Mutating a minibinder against ribonuclease H

The target is ribonuclease H from Verrucomicrobiales: MRASNSSTTSDDRRTSKTLKEVEIFTDGSCRGNPGPGGYGVILRSGSNCKELSGGFSRTTNNRMELFAAIAGLEALRGPCRVKLFSDSKYLVHALTRGWLRRWKDLGWCRGRGQRLRNEDLWKRLDMARQPHEVAWRWVKGHAGHADNERCDQLAVQAAEGSGQVEDEGYLHEEWLSEGGRELFE

Starting binder: MLTEAEFLKKLRKKFRKRFKKKKKKVYSKEGKNLSKSEKEAILDKFFKKLLKEMRKARKAFRASQ

A model of the two together, with the target as the first chain:
Amino acid sequence: MRASNSSTTSDDRRTSKTLKEVEIFTDGSCRGNPGPGGYGVILRSGSNCKELSGGFSRTTNNRMELFAAIAGLEALRGPCRVKLFSDSKYLVHALTRGWLRRWKDLGWCRGRGQRLRNEDLWKRLDMARQPHEVAWRWVKGHAGHADNERCDQLAVQAAEGSGQVEDEGYLHEEWLSEGGRELFE
Amino acid sequence: MLTEAEFLKKLRKKFRKRFKKKKKKVYSKEGKNLSKSEKEAILDKFFKKLLKEMRKARKAFRASQ
């Protein structure tokens, strides 16, 4: 009798089912890299739906993908069982291939004292995810998924809109850089 | 008459130059007894100071429109 479904008991399954289940759809957009950017988020739980977005005057694609995930997780009010969908392999692989854990173990660097790009956002994401049980799901961008397409629209509108804020963490990294990407157009 | 976007771009360039000056000083002979982390802490603090000044300059620009 070795074909049991799992090592978990029925109590473990019931404990997992007591968490509120949430789907978080995310997308980031950036005009240039660096350039004006935005993120879009949809949170779904049962019949409830919430949209979030934000725009930045100078940022990067990868930062907008991270901001989307962070904003979605920070919007949760208590521990949840989360499916988070992103078309960013940069984000998803860090969580599914153990890279975030390794960065934490090394004191938030890439090894040999090299700086971790977007360290501020990786720290914030790690804090935001801790209360939750998160499944990170990669999705192909523009593949006809309605919620992902809506997130793209929100992100693009935020990237093109007025009332953008500064991505202060990006400016910090840009100004500390010896090899300077200050001339990114 | 500058747009806000053009003003912000000029403002970032001006303050980036000041930051580069401070960074050069911190990594010079004057900072030789500081660890890498101590140097970065000094620059983080200076960056936060510059951010506060930049926010004030942006406010003043908006008030003058």

All structures and effects on binding here are a prediction model's estimates, not measurements.

Design 1 makes Phe47Leu, Leu51Phe and Arg55Ala in the binder's second helix. Phe47 rests against target Leu171, His172 and Trp175, while Leu51 touches target Glu168 and Arg55 forms a salt bridge with it. The mutations are predicted to destabilize the complex severely. No reliable pose emerges, so the cause is unclear, and the starting binder remains the parent.

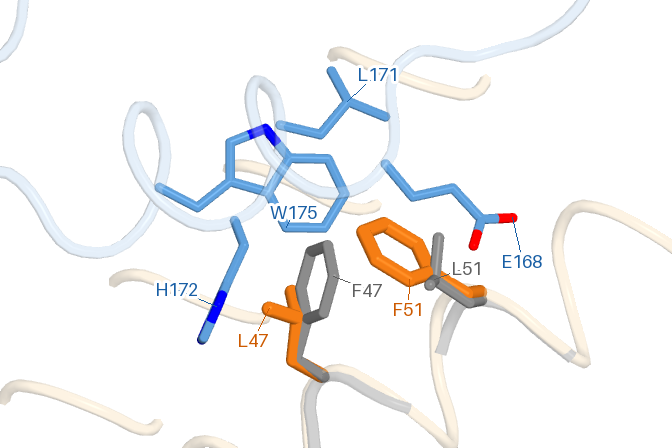
Phe47Leu and Leu51Phe are overlaid on the parent's pose near target Glu168, Leu171, His172 and Trp175, with old side chains gray, new ones orange and target residues blue. Only one of the repeated predictions is pictured each time, with dashes for its possible hydrogen bonds; only those that persist from model to model count as bonds in the text.

Design 2 pairs Arg12Lys with Leu51His. Arg12, in the first helix, bridges to target Glu166 and touches target Arg58 and Leu171; Leu51 meets target Glu168. The pair is a large predicted loss for binding. The binder cannot be placed confidently, and neither mutation can be blamed alone.

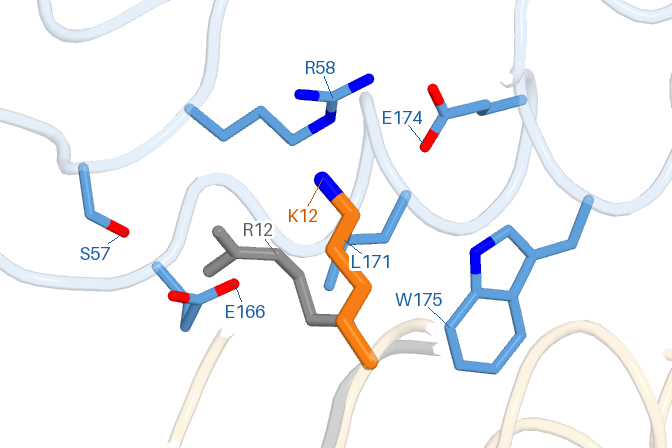
Arg12Lys is overlaid on the parent's pose near target Arg58, Glu166 and Leu171.

Design 3 carries Phe15Tyr, Lys20Glu and Phe47Tyr. Both phenylalanines touch target Trp175, and Lys20 pairs with target Glu182. Compared with the parent, this binder shows a large loss of predicted affinity. Its pose is uncertain; buried hydroxyls or the reversed charge could be responsible.

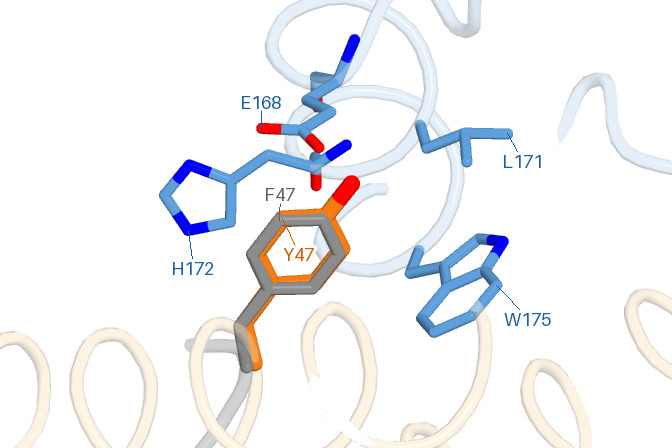
Phe47Tyr is overlaid on the parent's pose near target Leu171, His172 and Trp175.

Design 4 makes Leu43Glu, where the second helix meets target Leu176. In modelled binding, it is a step backward from the parent. Glu43 hydrogen-bonds to target Trp175, but binder Phe15 loses that ring, and binder Phe19 and Lys23 lose target Leu176. A carboxylate probably disrupts this nonpolar patch more than a hydrogen bond can repay.

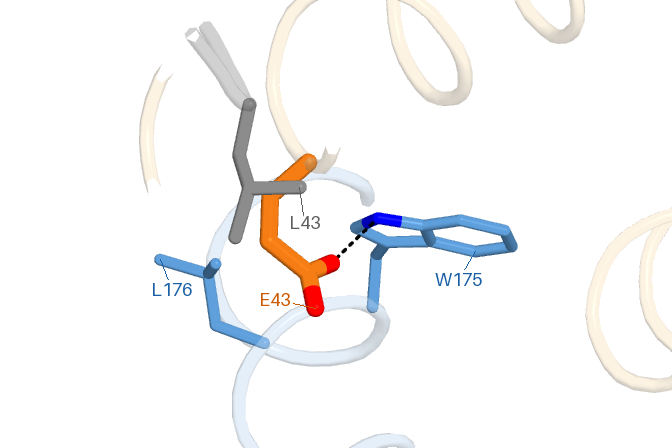
Leu43Glu is shown with target Trp175 and Leu176.

Design 5 makes Lys23Ile, replacing a first-helix lysine that hydrogen-bonds to the backbone of target Leu176. The binder's predicted hold tightens, making this the parent. The pose shifts: Ile23 meets target Leu183, binder Lys39 meets target Phe184, and binder Leu43 gains contacts with target Trp175 and Gly179. The added packing may outweigh the lost hydrogen bond.

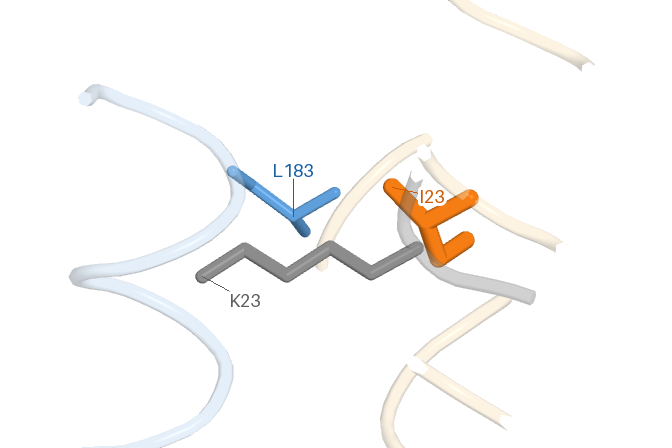
Lys23Ile is shown by target Leu183, with the old binder overlaid on the new pose.

Design 6 combines Asp44Glu, Phe47Leu and Leu51Met. Asp44 hydrogen-bonds to target His172, Phe47 lies against target Leu171, His172 and Trp175, and Leu51 touches target Glu168. The model says the interface weakens greatly. In a shifted pose, Glu44 touches His172 without the hydrogen bond, Leu47 loses Leu171, and Met51 moves to Leu171 and Trp175. Losing the aromatic ring is a plausible cause, though not an isolated one.

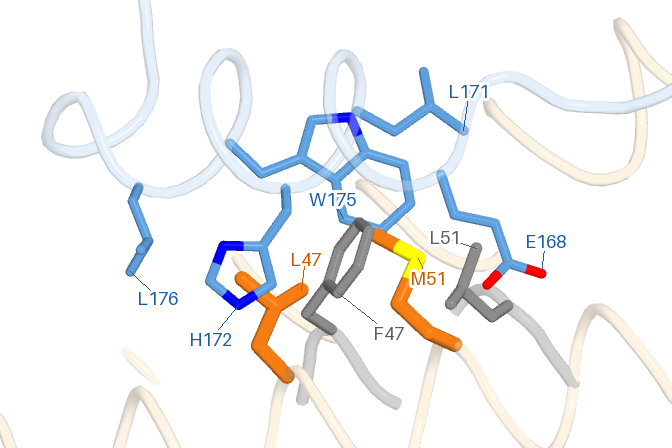
Phe47Leu and Leu51Met are shown with target Glu168, Leu171, His172 and Trp175.

Design 7 makes Glu4Asp, Leu8Ala and Lys45Ala. Leu8, in the first helix, grazes target Glu166; the others have no lasting target contact. The mutations are predicted to stabilize the complex greatly, and all are carried forward. The new residues still hardly engage the target, but binder Arg12 now lies against target Arg58, Glu166 and Leu171, while binder Lys39 and Leu43 lose contacts. A smaller residue one turn from Arg12 may let it settle, although the credit cannot be divided.

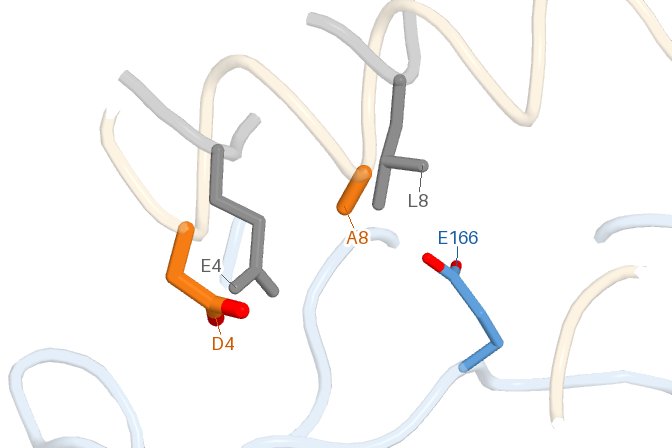
Leu8Ala and Glu4Asp are shown with target Glu166.

Design 8 pairs Arg12Glu with Phe47Gln, replacing the salt-bridge partner of target Glu166 and the ring against target Leu171, His172 and Trp175. This is a large computed loss for binding. No dependable pose results; repulsion from Glu166 and lost nonpolar packing are both plausible.

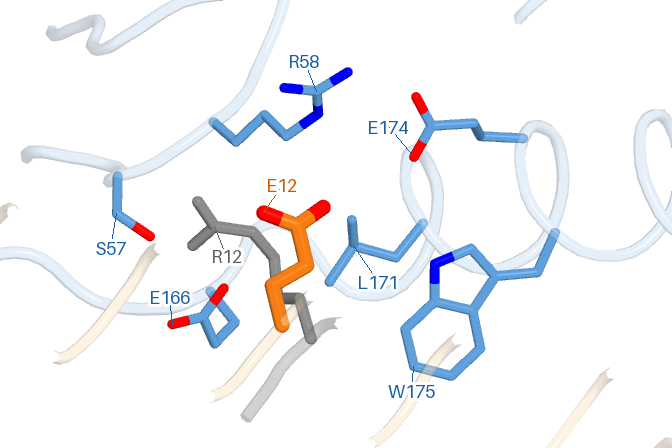
Arg12Glu is overlaid on the parent's pose near target Arg58, Glu166 and Leu171.

Design 9 makes Leu51Ile and Arg58Phe in the second helix. Leu51 touches target Glu168, while binder Arg58 hydrogen-bonds to target Ser57 and pairs with target Glu166. Predicted affinity is about the same as the parent's, and the parent stays. Ile51 keeps its contact, Phe58 finds no steady partner, and binder Arg62 loses target Gly163 and Gln164. New contacts from binder Arg12 to target Ser57 and binder Leu43 to target Leu176 may compensate.

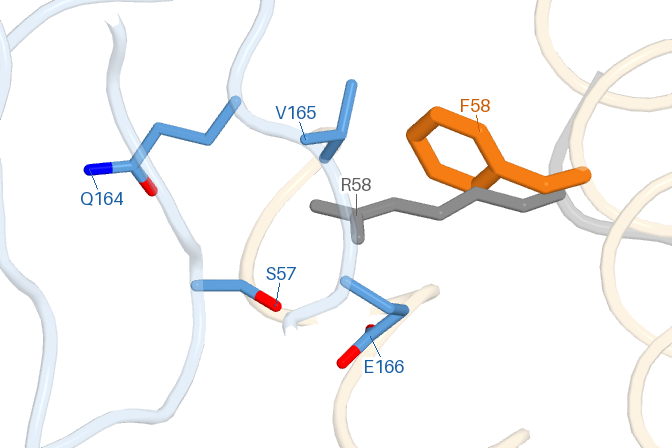
Binder Arg58Phe is shown with target Ser57, Gln164 and Glu166.

Design 10 combines the reversion Ile23Lys with Leu51Ala. In the parent, Ile23 touches target Gly179 and Leu51 touches target Glu168. In predicted binding, this is an improvement, and it becomes the parent. Lys23 regains the backbone of target Leu176, Ala51 still touches Glu168, and binder Asp44 and Arg55 add packing against target His172 and Glu168, respectively. Since isoleucine beat lysine earlier, the alanine may be helping by letting the helix sit closer, but it is not tested alone.

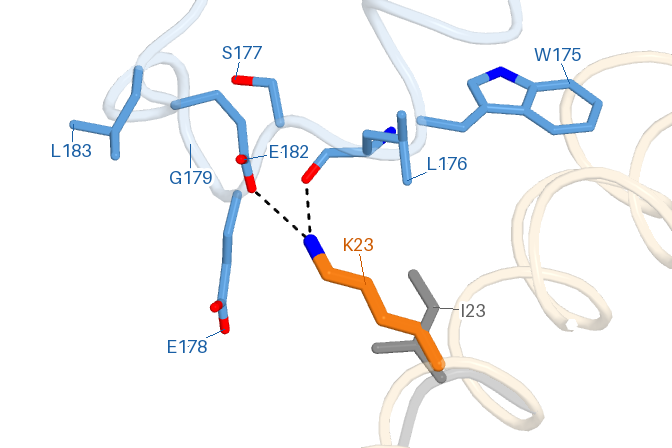
Ile23Lys is shown with target Leu176, Gly179 and Leu183.

Design 11 makes Arg55Val, replacing an arginine that leans on target Glu168 and pairs with its charge. The modelled hold on the target loosens. Val55 only brushes Glu168, suggesting that this position needs length, positive charge or both.

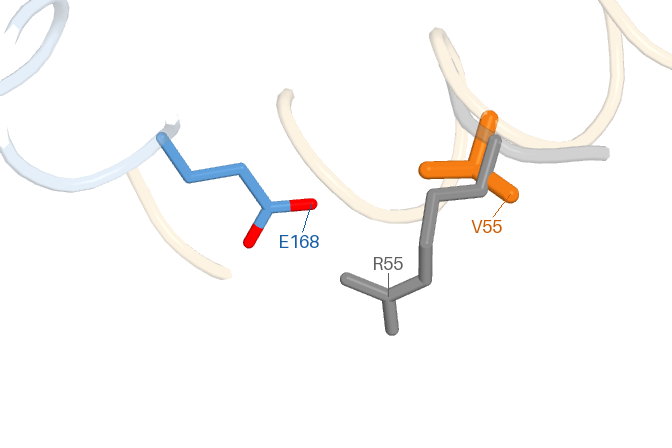
Arg55Val is shown with target Glu168.

Design 12 makes Lys23Tyr at the hydrogen bond to the backbone of target Leu176. The model says the interface is about as strong as before, so lysine stays. Tyr23 spreads over target Leu176, Gly179, Gly180 and Leu183 and hydrogen-bonds to the Gly180 backbone, while binder Lys20 pairs with target Glu182. Why these added contacts bring no gain is unclear.

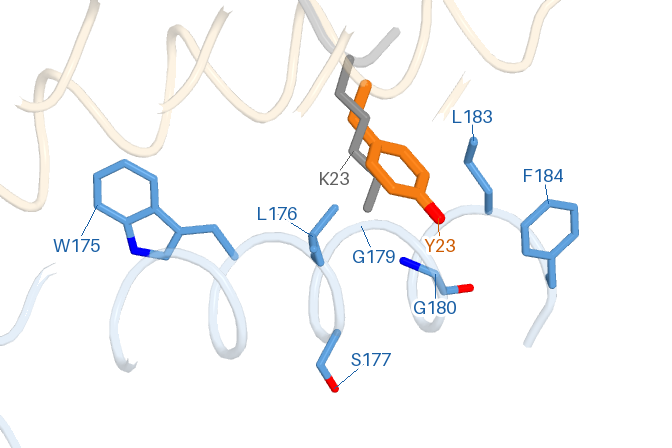
Lys23Tyr is shown with target Leu176, Gly179, Gly180 and Leu183.

Design 13 makes Ala8Lys, where alanine just grazes target Ser57 and Glu166. The predicted outcome is a sharply destabilized complex. Lys8 hydrogen-bonds to the backbone of target Gln164, but binder Ala51 loses target Glu168 and binder Arg58 loses target Ser57. A long side chain may crowd this end of the interface, consistent with the earlier gain that included Leu8Ala.

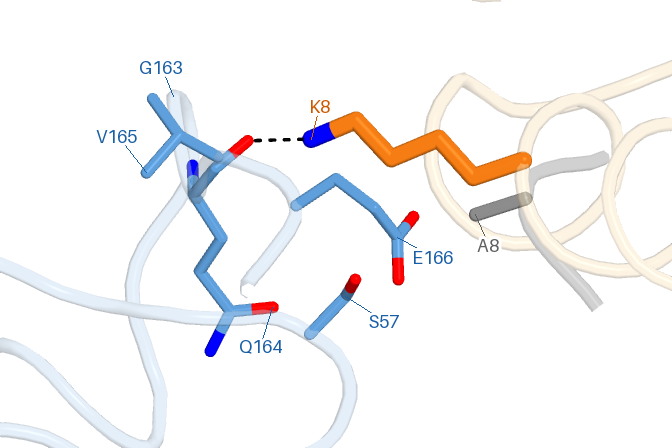
Ala8Lys is shown with target Ser57, Gln164 and Glu166.

Design 14 makes Asp44Gln, where aspartate lies against target His172. The mutation is roughly binding-neutral in the model and is not kept. Gln44 maintains the contact, so negative charge seems unnecessary here.

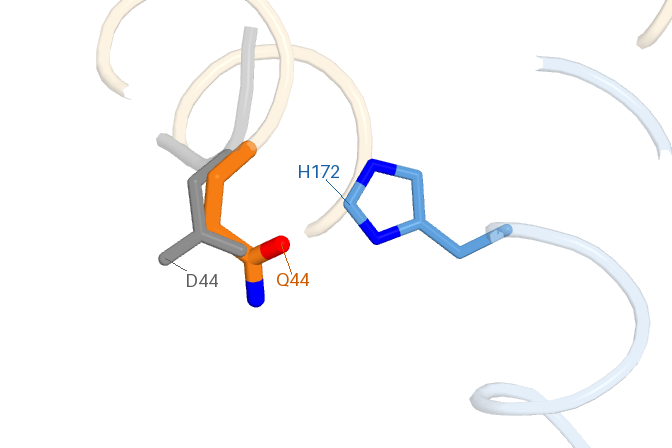
Asp44Gln is shown with target His172.

Design 15 makes Phe15Met, where the first helix meets target Trp175. Compared with the parent, the binder shows essentially no change in predicted affinity, and phenylalanine stays. Met15 also rests on Trp175, suggesting that a flexible nonpolar chain can replace the ring.

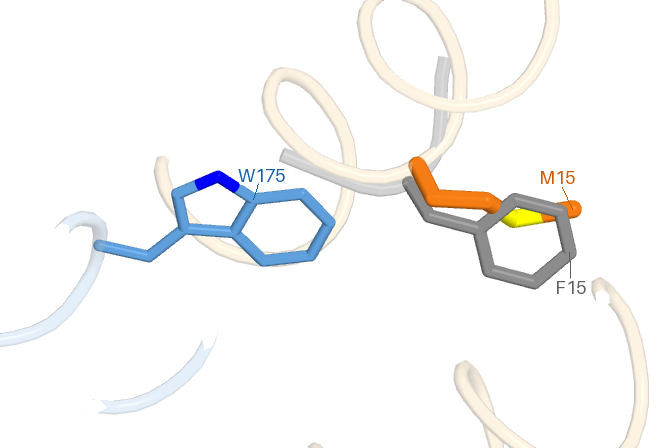
Phe15Met is shown with target Trp175.

Design 16 combines Lys23Leu, Arg55Gln and Arg58Val. Lys23 bonds to the backbone of target Leu176, Arg55 pairs with target Glu168, and binder Arg58 engages target Ser57 and Glu166. In computed binding, this is a step backward. Leu23 touches target Gly179, Gln55 hydrogen-bonds to Glu168, and Val58 has no lasting contact. The lost salt bridge at 55 is a likely contributor, given Arg55Val, though the effects are not separated.

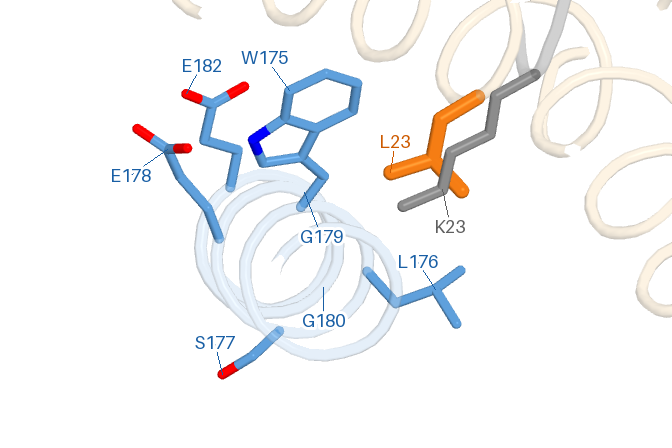
Lys23Leu is shown with target Leu176 and Gly179.

The best binder overall is design 10, which differs from the start by Glu4Asp, Leu8Ala, Lys45Ala and Leu51Ala. It is predicted to bind far better than the start, through a confidently modelled interface.

Final binder: MLTDAEFAKKLRKKFRKRFKKKKKKVYSKEGKNLSKSEKEAILDAFFKKLAKEMRKARKAFRASQ

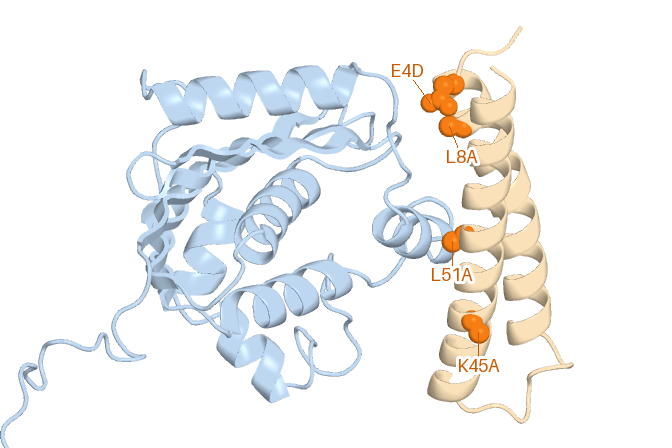
The final complex shows the target in pale blue and the binder in pale orange, with side chains that differ from the start as orange spheres.

The predictions favor a nonpolar face against target Leu171, Trp175 and Leu176, supplied by binder Phe15, Phe19, Leu43, Phe47 and Met54. Methionine also serves at 15, but glutamate at 43 is disfavored. Phe47 looks worth keeping: every design replacing it fares far worse, although each carries other mutations.

Beside that face, the model favors arginines at binder positions 12 and 55, opposite target Glu166 and Glu168. Only Arg55 is tested alone, and binder Arg58 appears more dispensable. Alanine suits binder position 8 and possibly 51, while lysine at 8 is one to avoid. Binder positions 23 and 44 tolerate some variety. Across these designs, a new hydrogen bond is no assurance of better predicted binding, especially when it comes at the expense of existing packing.